# Designing a minibinder for a bacterial NUDIX enzyme

The target is a bacterial 8-oxo-dGTP pyrophosphatase MutT, a house-cleaning NTP pyrophosphohydrolase of the NUDIX family.

Target sequence: MLDPVFIAARLAAHAPRSIADRGLRPSAVLVPLFVRQGVDTLLFTRRTRHLNHHRGEISFPGGAWSAGDADLCATALRETEEEMGIAAADVRILGRLDDFISVHGYHVVPFVGSFPWPYPYRVNREEIDEVIEVPLEALRDPDIWHKENWKHRGRLHPVHFYTVGEHEIWGLTAAILRQFLKRLFD

Starting binder: QEFLVFDLDFSAEEFREALRLLQEADDDDDDDDGGSSSEMAYLKSMLLQAFALFDALYERYENQ

The two are predicted to dock like this:
């Protein structure tokens, strides 16, 4: 069971990389941690998909900055509360990771925060199809991670994947997860 | 360039399927798979667009 002070110290040991860009849409996610029966655990969500028979993407809670948000940390907390019913006051921010840029023009800032468990989630089923809770130790198994380099028009496009039971986390979410795990345990 | 990432609203399964369709098109096969669902054409198109966006952003940030 990891001490929140230890997690915060590990995150603070690296000055987070900030990407200077004014043309992208600012956004934030929360990497949500909790302790379930002595086990450090991460929260993920699967988006509701309105296209027929296809399951949505697995992601961290979050979304685009909105004019009422004082900063991107407030964005992450507001979106998490809207999606999961986790009150901002119940979240302890432990730090942040580097900026990411999505191919669709989002400038994404991931924040790491903890909340108490059990938690009386109020899941917004208009947006969230499934709540996925994964023990941190399961994510450290090297056999569930791989990277694929896809060549297209002479350029390699790296993509990270985590296979967790029947779930597969990839792309943006997997890249954030990979950095988080390396910051904590490397 | 680990900070530049794909954010398609795809499952991993859909991403792999779209990749497979792109590889078949690269082989210049006849348009028999054009009889596939419009969903498969959509996935392929979205992935092609994502690669183009990736490359444009990559060049923007490669000299930072």
């Amino acid at each position: 069971m990891l001490d929140p002070v230890f997690i915060a110290a590990r995150l603070a040991a690296h000055a987070p990389r900030s990407i200077a860009d004014r043309g992208l849409r600012p956004s934030a996610v929360l990497v949500p941690l909790f302790v379930r029966q002595g086990v450090d655990t991460l929260l993920f969500t699967r988006r509701t998909r309105h296209l027929n028979h296809h399951r949505g993407e697995i992601s961290f809670p979050g979304g685009a900055w909105s004019a009422g948000d004082a900063d991107l940390c407030a964005t992450a907390l507001r979106e998490t509360e809207e999606e999961m019913g986790i009150a901002a006051a119940d979240v302890r921010i432990l730090g942040r990771l580097d900026d990411f840029i999505s191919v669709h023009g989002y400038h994404v800032v991931p924040f790491v925060g903890s909340f108490p468990w059990p938690y009386p989630y109020r899941v917004n089923r208009e947006e969230i199809d499934e709540v996925i809770e994964v023990p941190l130790e399961a994510l450290r198994d090297p056999d569930i991670w791989h990277k694929e380099n896809w060549k297209h028009r002479g350029r390699l496009h790296p993509v990270h994947f985590y296979t967790v039971g029947e779930h597969e986390i990839w792309g943006l979410t997997a890249a954030i997860l990979r950095q988080f795990l390396k910051r904590l345990f490397d | 360039q680990e900070f530049l990432v794909f954010d398609l609203d795809f499952s991993a399964e859909e991403f792999r399927e779209a990749l497979r369709l792109l590889q078949e098109a690269d082989d210049d096969d006849d348009d028999d798979d054009g009889g596939s669902s419009s969903e498969m054409a959509y996935l392929k198109s979205m992935l092609l667009q994502a690669f183009a966006l990736f490359d444009a952003l990559y060049e923007r940030y490669e000299n930072q």

All structures and binding outcomes here come from computational prediction, and none is measured in an assay.

## D55M/Y58R/E59M

In the binder's second helix, D55 and E59 form salt bridges with target R155, and Y58 packs against it. Swap in D55M/Y58R/E59M and the binder is predicted to end up much weaker. The salt bridges vanish and R58 places a positive charge beside that arginine, which probably prefers acidic neighbors.

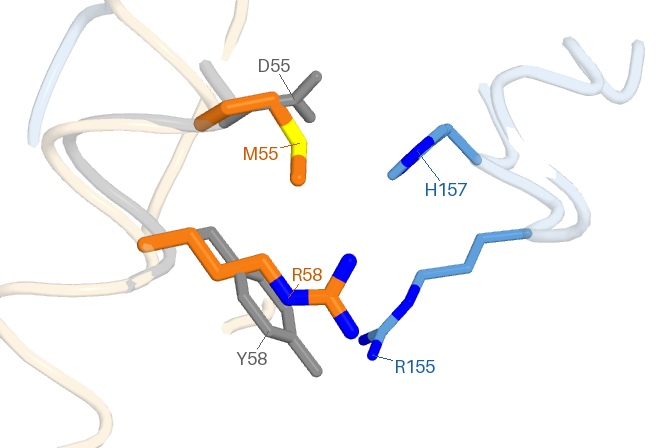
D55M and Y58R near target R155 and H157, with old side chains gray, new ones orange and target residues blue. These views use one predicted model apiece and draw its polar contacts as dashes; the text counts only contacts that most of the models share.

## F3D/L48A/Y58W

F3, in the binder's N-terminal loop, packs on target I19 and I101; L48 grazes target H152, and Y58 rests on R155. For the F3D/L48A/Y58W variant, the interface is predicted to bind far worse. W58 keeps its contact and A48 has none. D3 trades hydrophobic packing for a salt bridge with target R17, possibly a poor exchange.

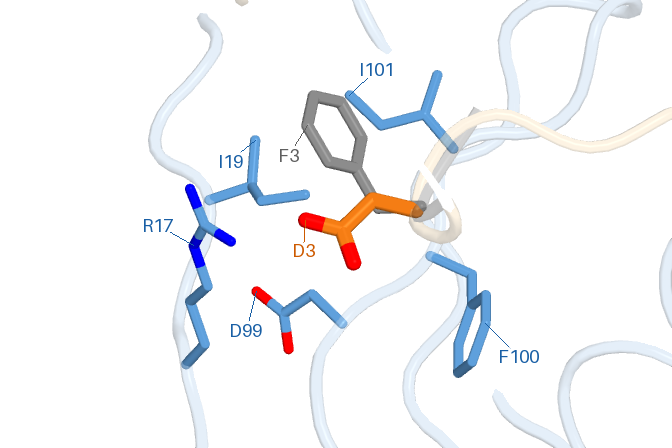
F3D near target R17, I19 and I101.

## L8V/E39Q/F54L

Binder L8 touches target H104 and W170, E39 hydrogen-bonds to target H54, and F54 lies against target V103, R155 and H157. The modeled complex suggests that L8V/E39Q/F54L greatly loosens binding. V8 keeps its partners, but Q39 disengages and L54 loses R155. Either loss could contribute.

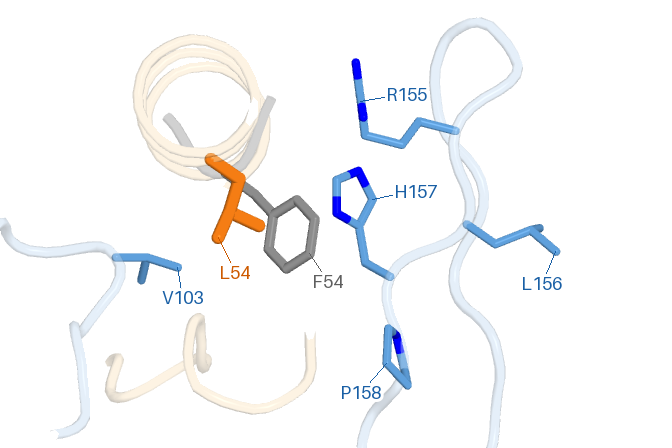
F54L near target V103, R155 and H157.

## L8E/R16M/F51M

Besides L8, this variant changes R16, salt-bridged to target E148 and E168, and F51, packed on target H152 and H157. If L8E/R16M/F51M is introduced, binding is expected to weaken. E8 turns to hydrogen-bond with target T173, M51 shifts to W150, and M16 cannot form salt bridges. The new polar contacts apparently do not repay the losses.

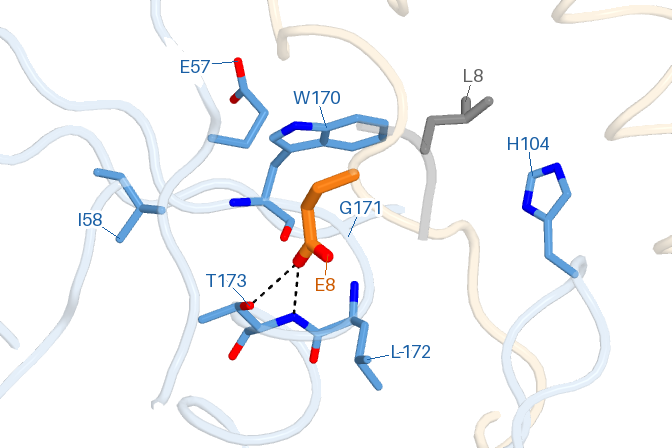
L8E near target H104, W170, L172 and T173.

## F3I/V5Q/F54Y

Binder F3 and V5 pair through their backbones with the target strand around I101, and V5 packs on target F100 and L172. F54 sits against target V103, R155 and H157. Swap in F3I/V5Q/F54Y and the prediction is a stronger binder, which becomes the working design.

The backbone pairing survives, I3 packs on target R17 and I101, Q5 additionally reaches A175, and Y54 keeps the old ring's partners. Fuller packing may help, but no single mutation can take the credit.

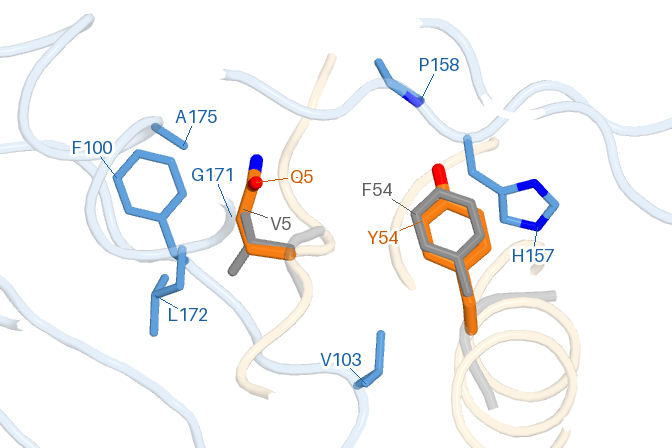
V5Q and F54Y near target F100, V103, H157, L172 and A175.

## F51Y/E59W/Y61W

Binder F51 touches target H152 and H157, E59 pairs with R155, and Y61 covers target I19, L24 and I101. For the F51Y/E59W/Y61W variant, modeled binding is much worse. Y51 shifts from H157 to W150, W61 loses L24, and W59 finds no lasting partner. Larger rings seem a poor substitute for the original fit and charge pairing.

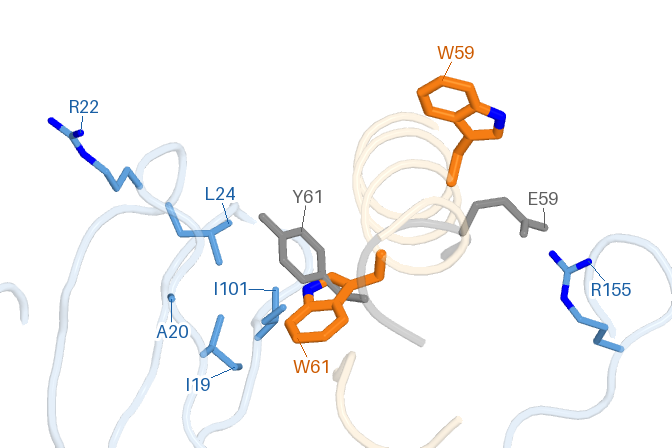
Y61W and E59W near target I19, L24, I101 and R155.

## Q5M/L8W/D55E

Binder Q5 packs on target F100, L172 and A175, L8 on H104 and W170, and D55 bonds to R155 and H157. The modeled complex suggests that Q5M/L8W/D55E loosens binding sharply. E55 preserves its polar contacts, whereas M5 loses F100 and W8 loses W170, so the loop is the likelier source of trouble.

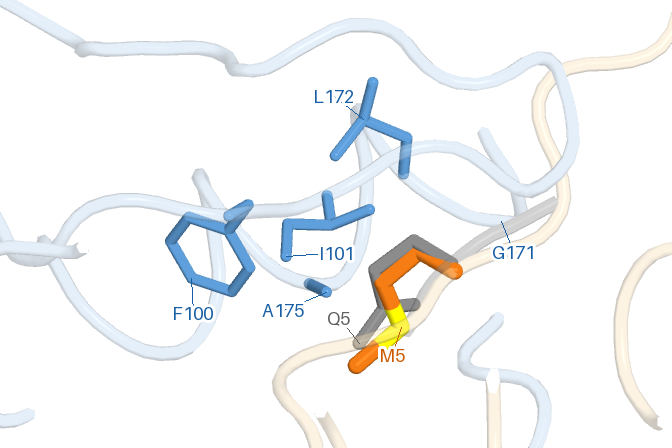
Q5M near target F100, L172 and A175.

## Q5Y/E39L/Y54I

Q5 changes again, along with E39, now hydrogen-bonded to target N52, and Y54, which lies against target V103, R155 and H157. If Q5Y/E39L/Y54I is introduced, predicted binding weakens greatly. Y5 retains the glutamine's partners, but L39 disengages and I54 holds only V103, pointing tentatively to the helix mutations.

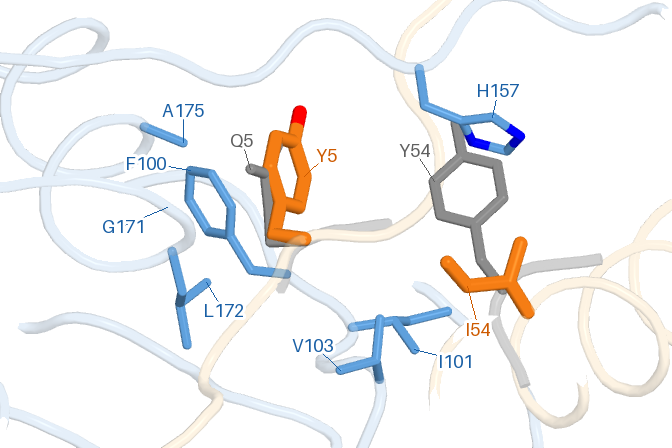
Q5Y and Y54I near target F100, V103, H157 and L172.

## Q5I/L22S/F51H

Binder Q5 sits by target F100, L172 and A175, L22 has no lasting target contact, and F51 touches H152 and H157. Swap in Q5I/L22S/F51H and the binder is computed to be far weaker. I5 keeps its neighbors and adds target G171, H51 moves from H157 to W150, and binder E2 loses its salt bridge to target K147. The cause cannot be pinned to one mutation.

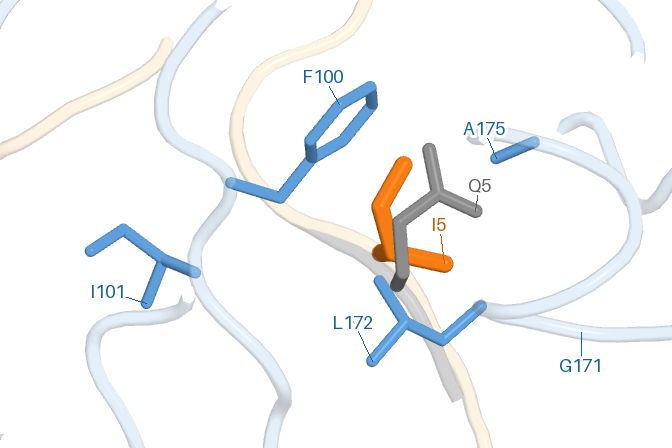
Q5I near target F100, G171, L172 and A175.

## Y54I

Here the binder ring against target V103, R155 and H157 is replaced on its own. For the Y54I variant, the interface is predicted to bind far worse. I54 still touches V103 and H157 but not R155, and binder E2 again parts from target K147. A branched aliphatic side chain probably cannot supply the broad, flat surface of a ring.

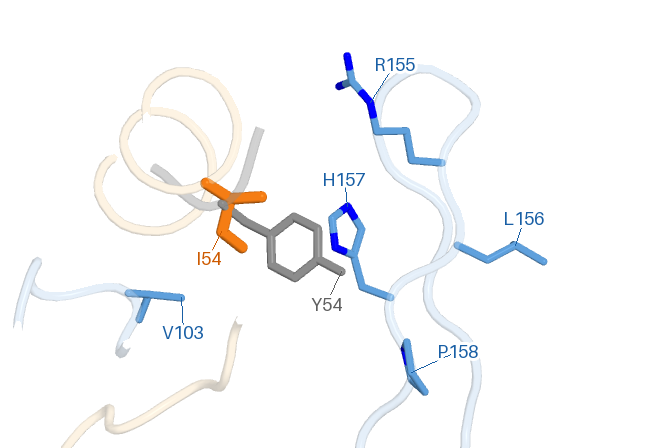
Y54I near target V103, R155 and H157.

## D9T

Binder D9, in the loop, hydrogen-bonds with target R49 and E57, its charge close to that of E57. The modeled complex suggests that D9T leaves binding about unchanged, so D9 stays. T9 removes the like-charge pairing and keeps a bond to E57, but loses R49; the effects may cancel.

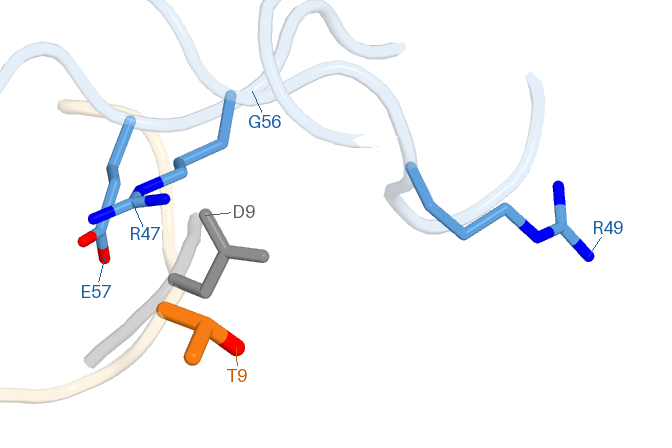
D9T near target R49 and E57.

## Y54W

Binder Y54, on target V103, R155 and H157, now becomes a larger ring. If Y54W is introduced, binding is expected to stay about the same, and tyrosine is kept. W54 exchanges R155 for target P158. Since isoleucine also loses R155 but fares much worse, an aromatic surface seems to matter more than that contact.

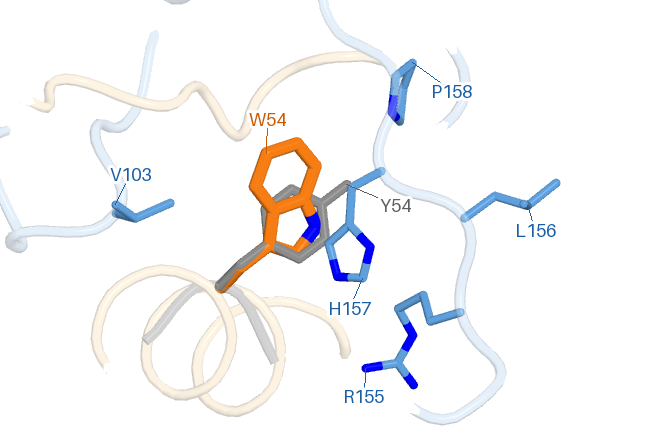
Y54W near target V103, R155, H157 and P158.

## F6L

Binder F6 packs on target V103, H157, V159 and W170, and its backbone bonds to L172. Swap in F6L and predicted binding matches the working design, which keeps F6. L6 retains V103, W170 and the backbone bond, which apparently suffice.

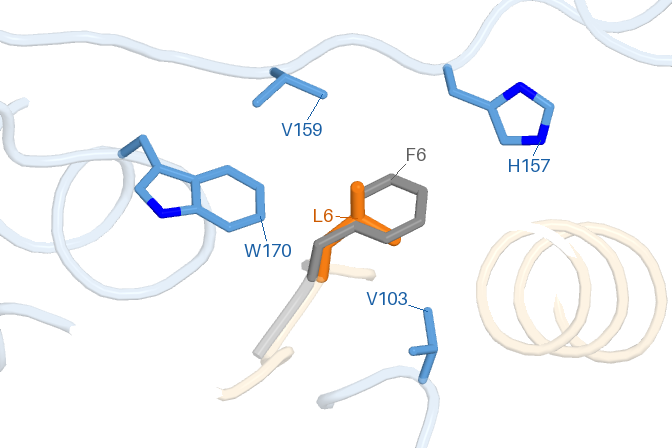
F6L near target V103, H157, V159 and W170.

## A12G

A12, at the start of the binder's first helix, packs on target F161, E168 and W170. For the A12G variant, the interface is predicted to bind better, and it becomes the working design. The backbones of G12 and E13 now hydrogen-bond to target E168, and binder F10 gains packing on target L51 and H54. Removing the methyl group probably lets the helix end, with its free amide groups, approach E168.

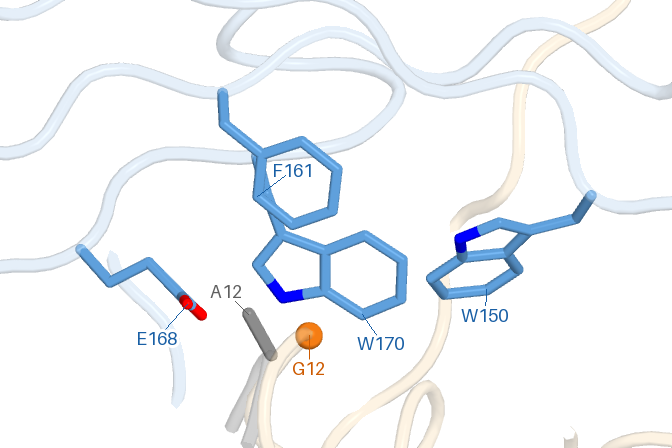
A12G near target F161, E168 and W170.

## Q5N

Binder Q5, against target F100, L172 and A175, is shortened by one methylene. The modeled complex suggests that Q5N greatly loosens binding. N5 keeps the backbone pairing and L172 but loses F100 and A175. Valine is also short yet touches F100, so asparagine's problem may be placing a polar amide where nonpolar carbon is needed.

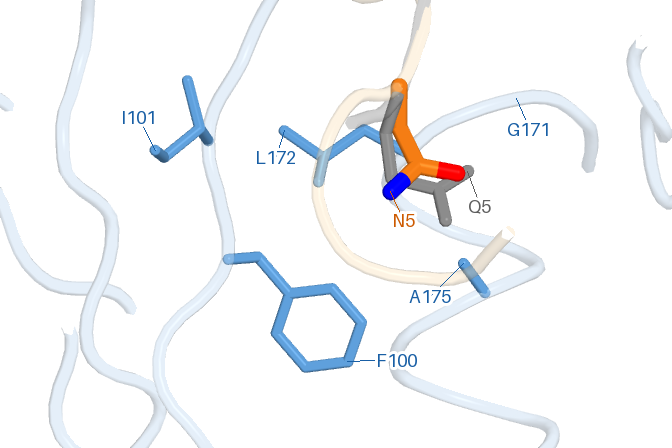
Q5N near target F100, L172 and A175.

## Q1D

The binder's first residue only brushes target R17. If Q1D is introduced, predicted binding stays about the same, and the mutation is not carried forward. D1 makes no salt bridge with the arginine, perhaps because the chain end is mobile.

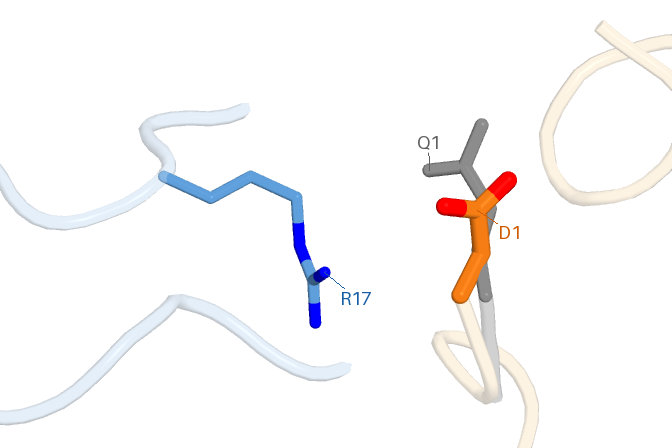
Q1D near target R17.

## D9N/L19A/L43I

The backbone of binder D9 bonds to target R49, L19 packs on target W150, and L43 has no lasting target contact. Swap in D9N/L19A/L43I and modeled binding is much like that of the working design, which is retained. N9 adds bonds to the backbone of target T48 and E57, A19 still touches W150, and I43 grazes R49. These positions appear tolerant, though opposing effects could be hidden.

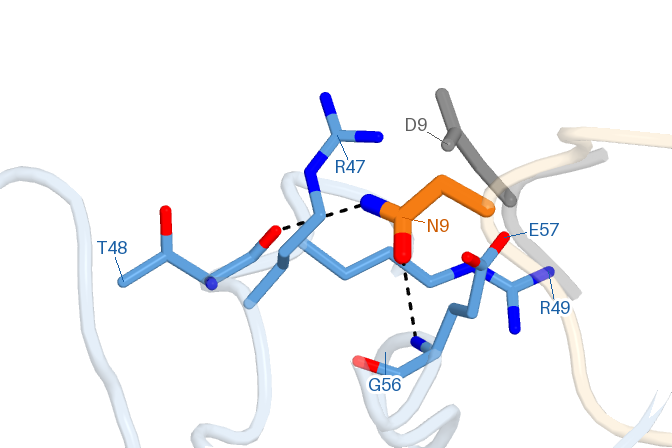
D9N near target T48, R49 and E57.

## E2P/D27Q/A41Q

Binder E2 forms a salt bridge with target K147 and a hydrogen bond with H160, while D27 and A41 make no steady target contact. For the E2P/D27Q/A41Q variant, the interface is predicted to bind much worse. P2 packs on target H157 and P158 but loses the polar bonds. Neither glutamine engages the target, making E2P the leading suspect.

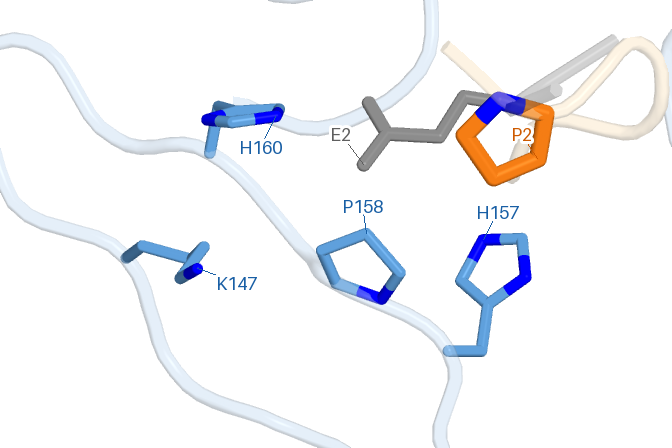
E2P near target K147, H157, P158 and H160.

## The final design and what the target wants

The best design carries F3I/V5Q/A12G/F54Y and is predicted to bind better than the start, with a confidently modeled interface.

Final binder: QEILQFDLDFSGEEFREALRLLQEADDDDDDDDGGSSSEMAYLKSMLLQAFALYDALYERYENQ

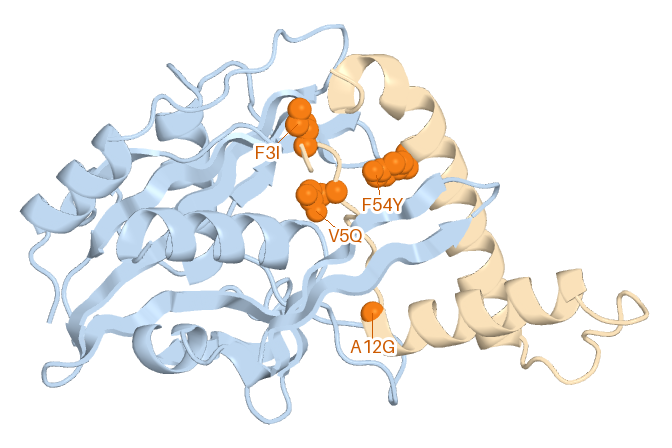
The whole final complex, with the target pale blue, the binder pale orange and side chains that differ from the start as orange spheres.

The predictions favor an N-terminal loop whose backbone pairs with target I101 and V103. Binder position 5 does well with glutamine against target F100, L172 and A175, and position 6 accepts phenylalanine or leucine. Grouped mutations also suggest glutamate at 2, facing target K147, and a hydrophobic residue at 3. Glycine is favored at 12, where the first helix meets target E168.

In the second helix, the predictions favor an aromatic ring at 54 against target V103 and H157. Less certainly, they favor phenylalanine at 51 and acids at 55 and 59 around target R155. Binder positions 1 and 9 look permissive.

The clearest things to avoid are asparagine at 5 and isoleucine at 54, each predicted to weaken binding sharply on its own. Proline at 2, aspartate at 3 and a positive charge beside target R155 are also suspect, though they appear only alongside other mutations.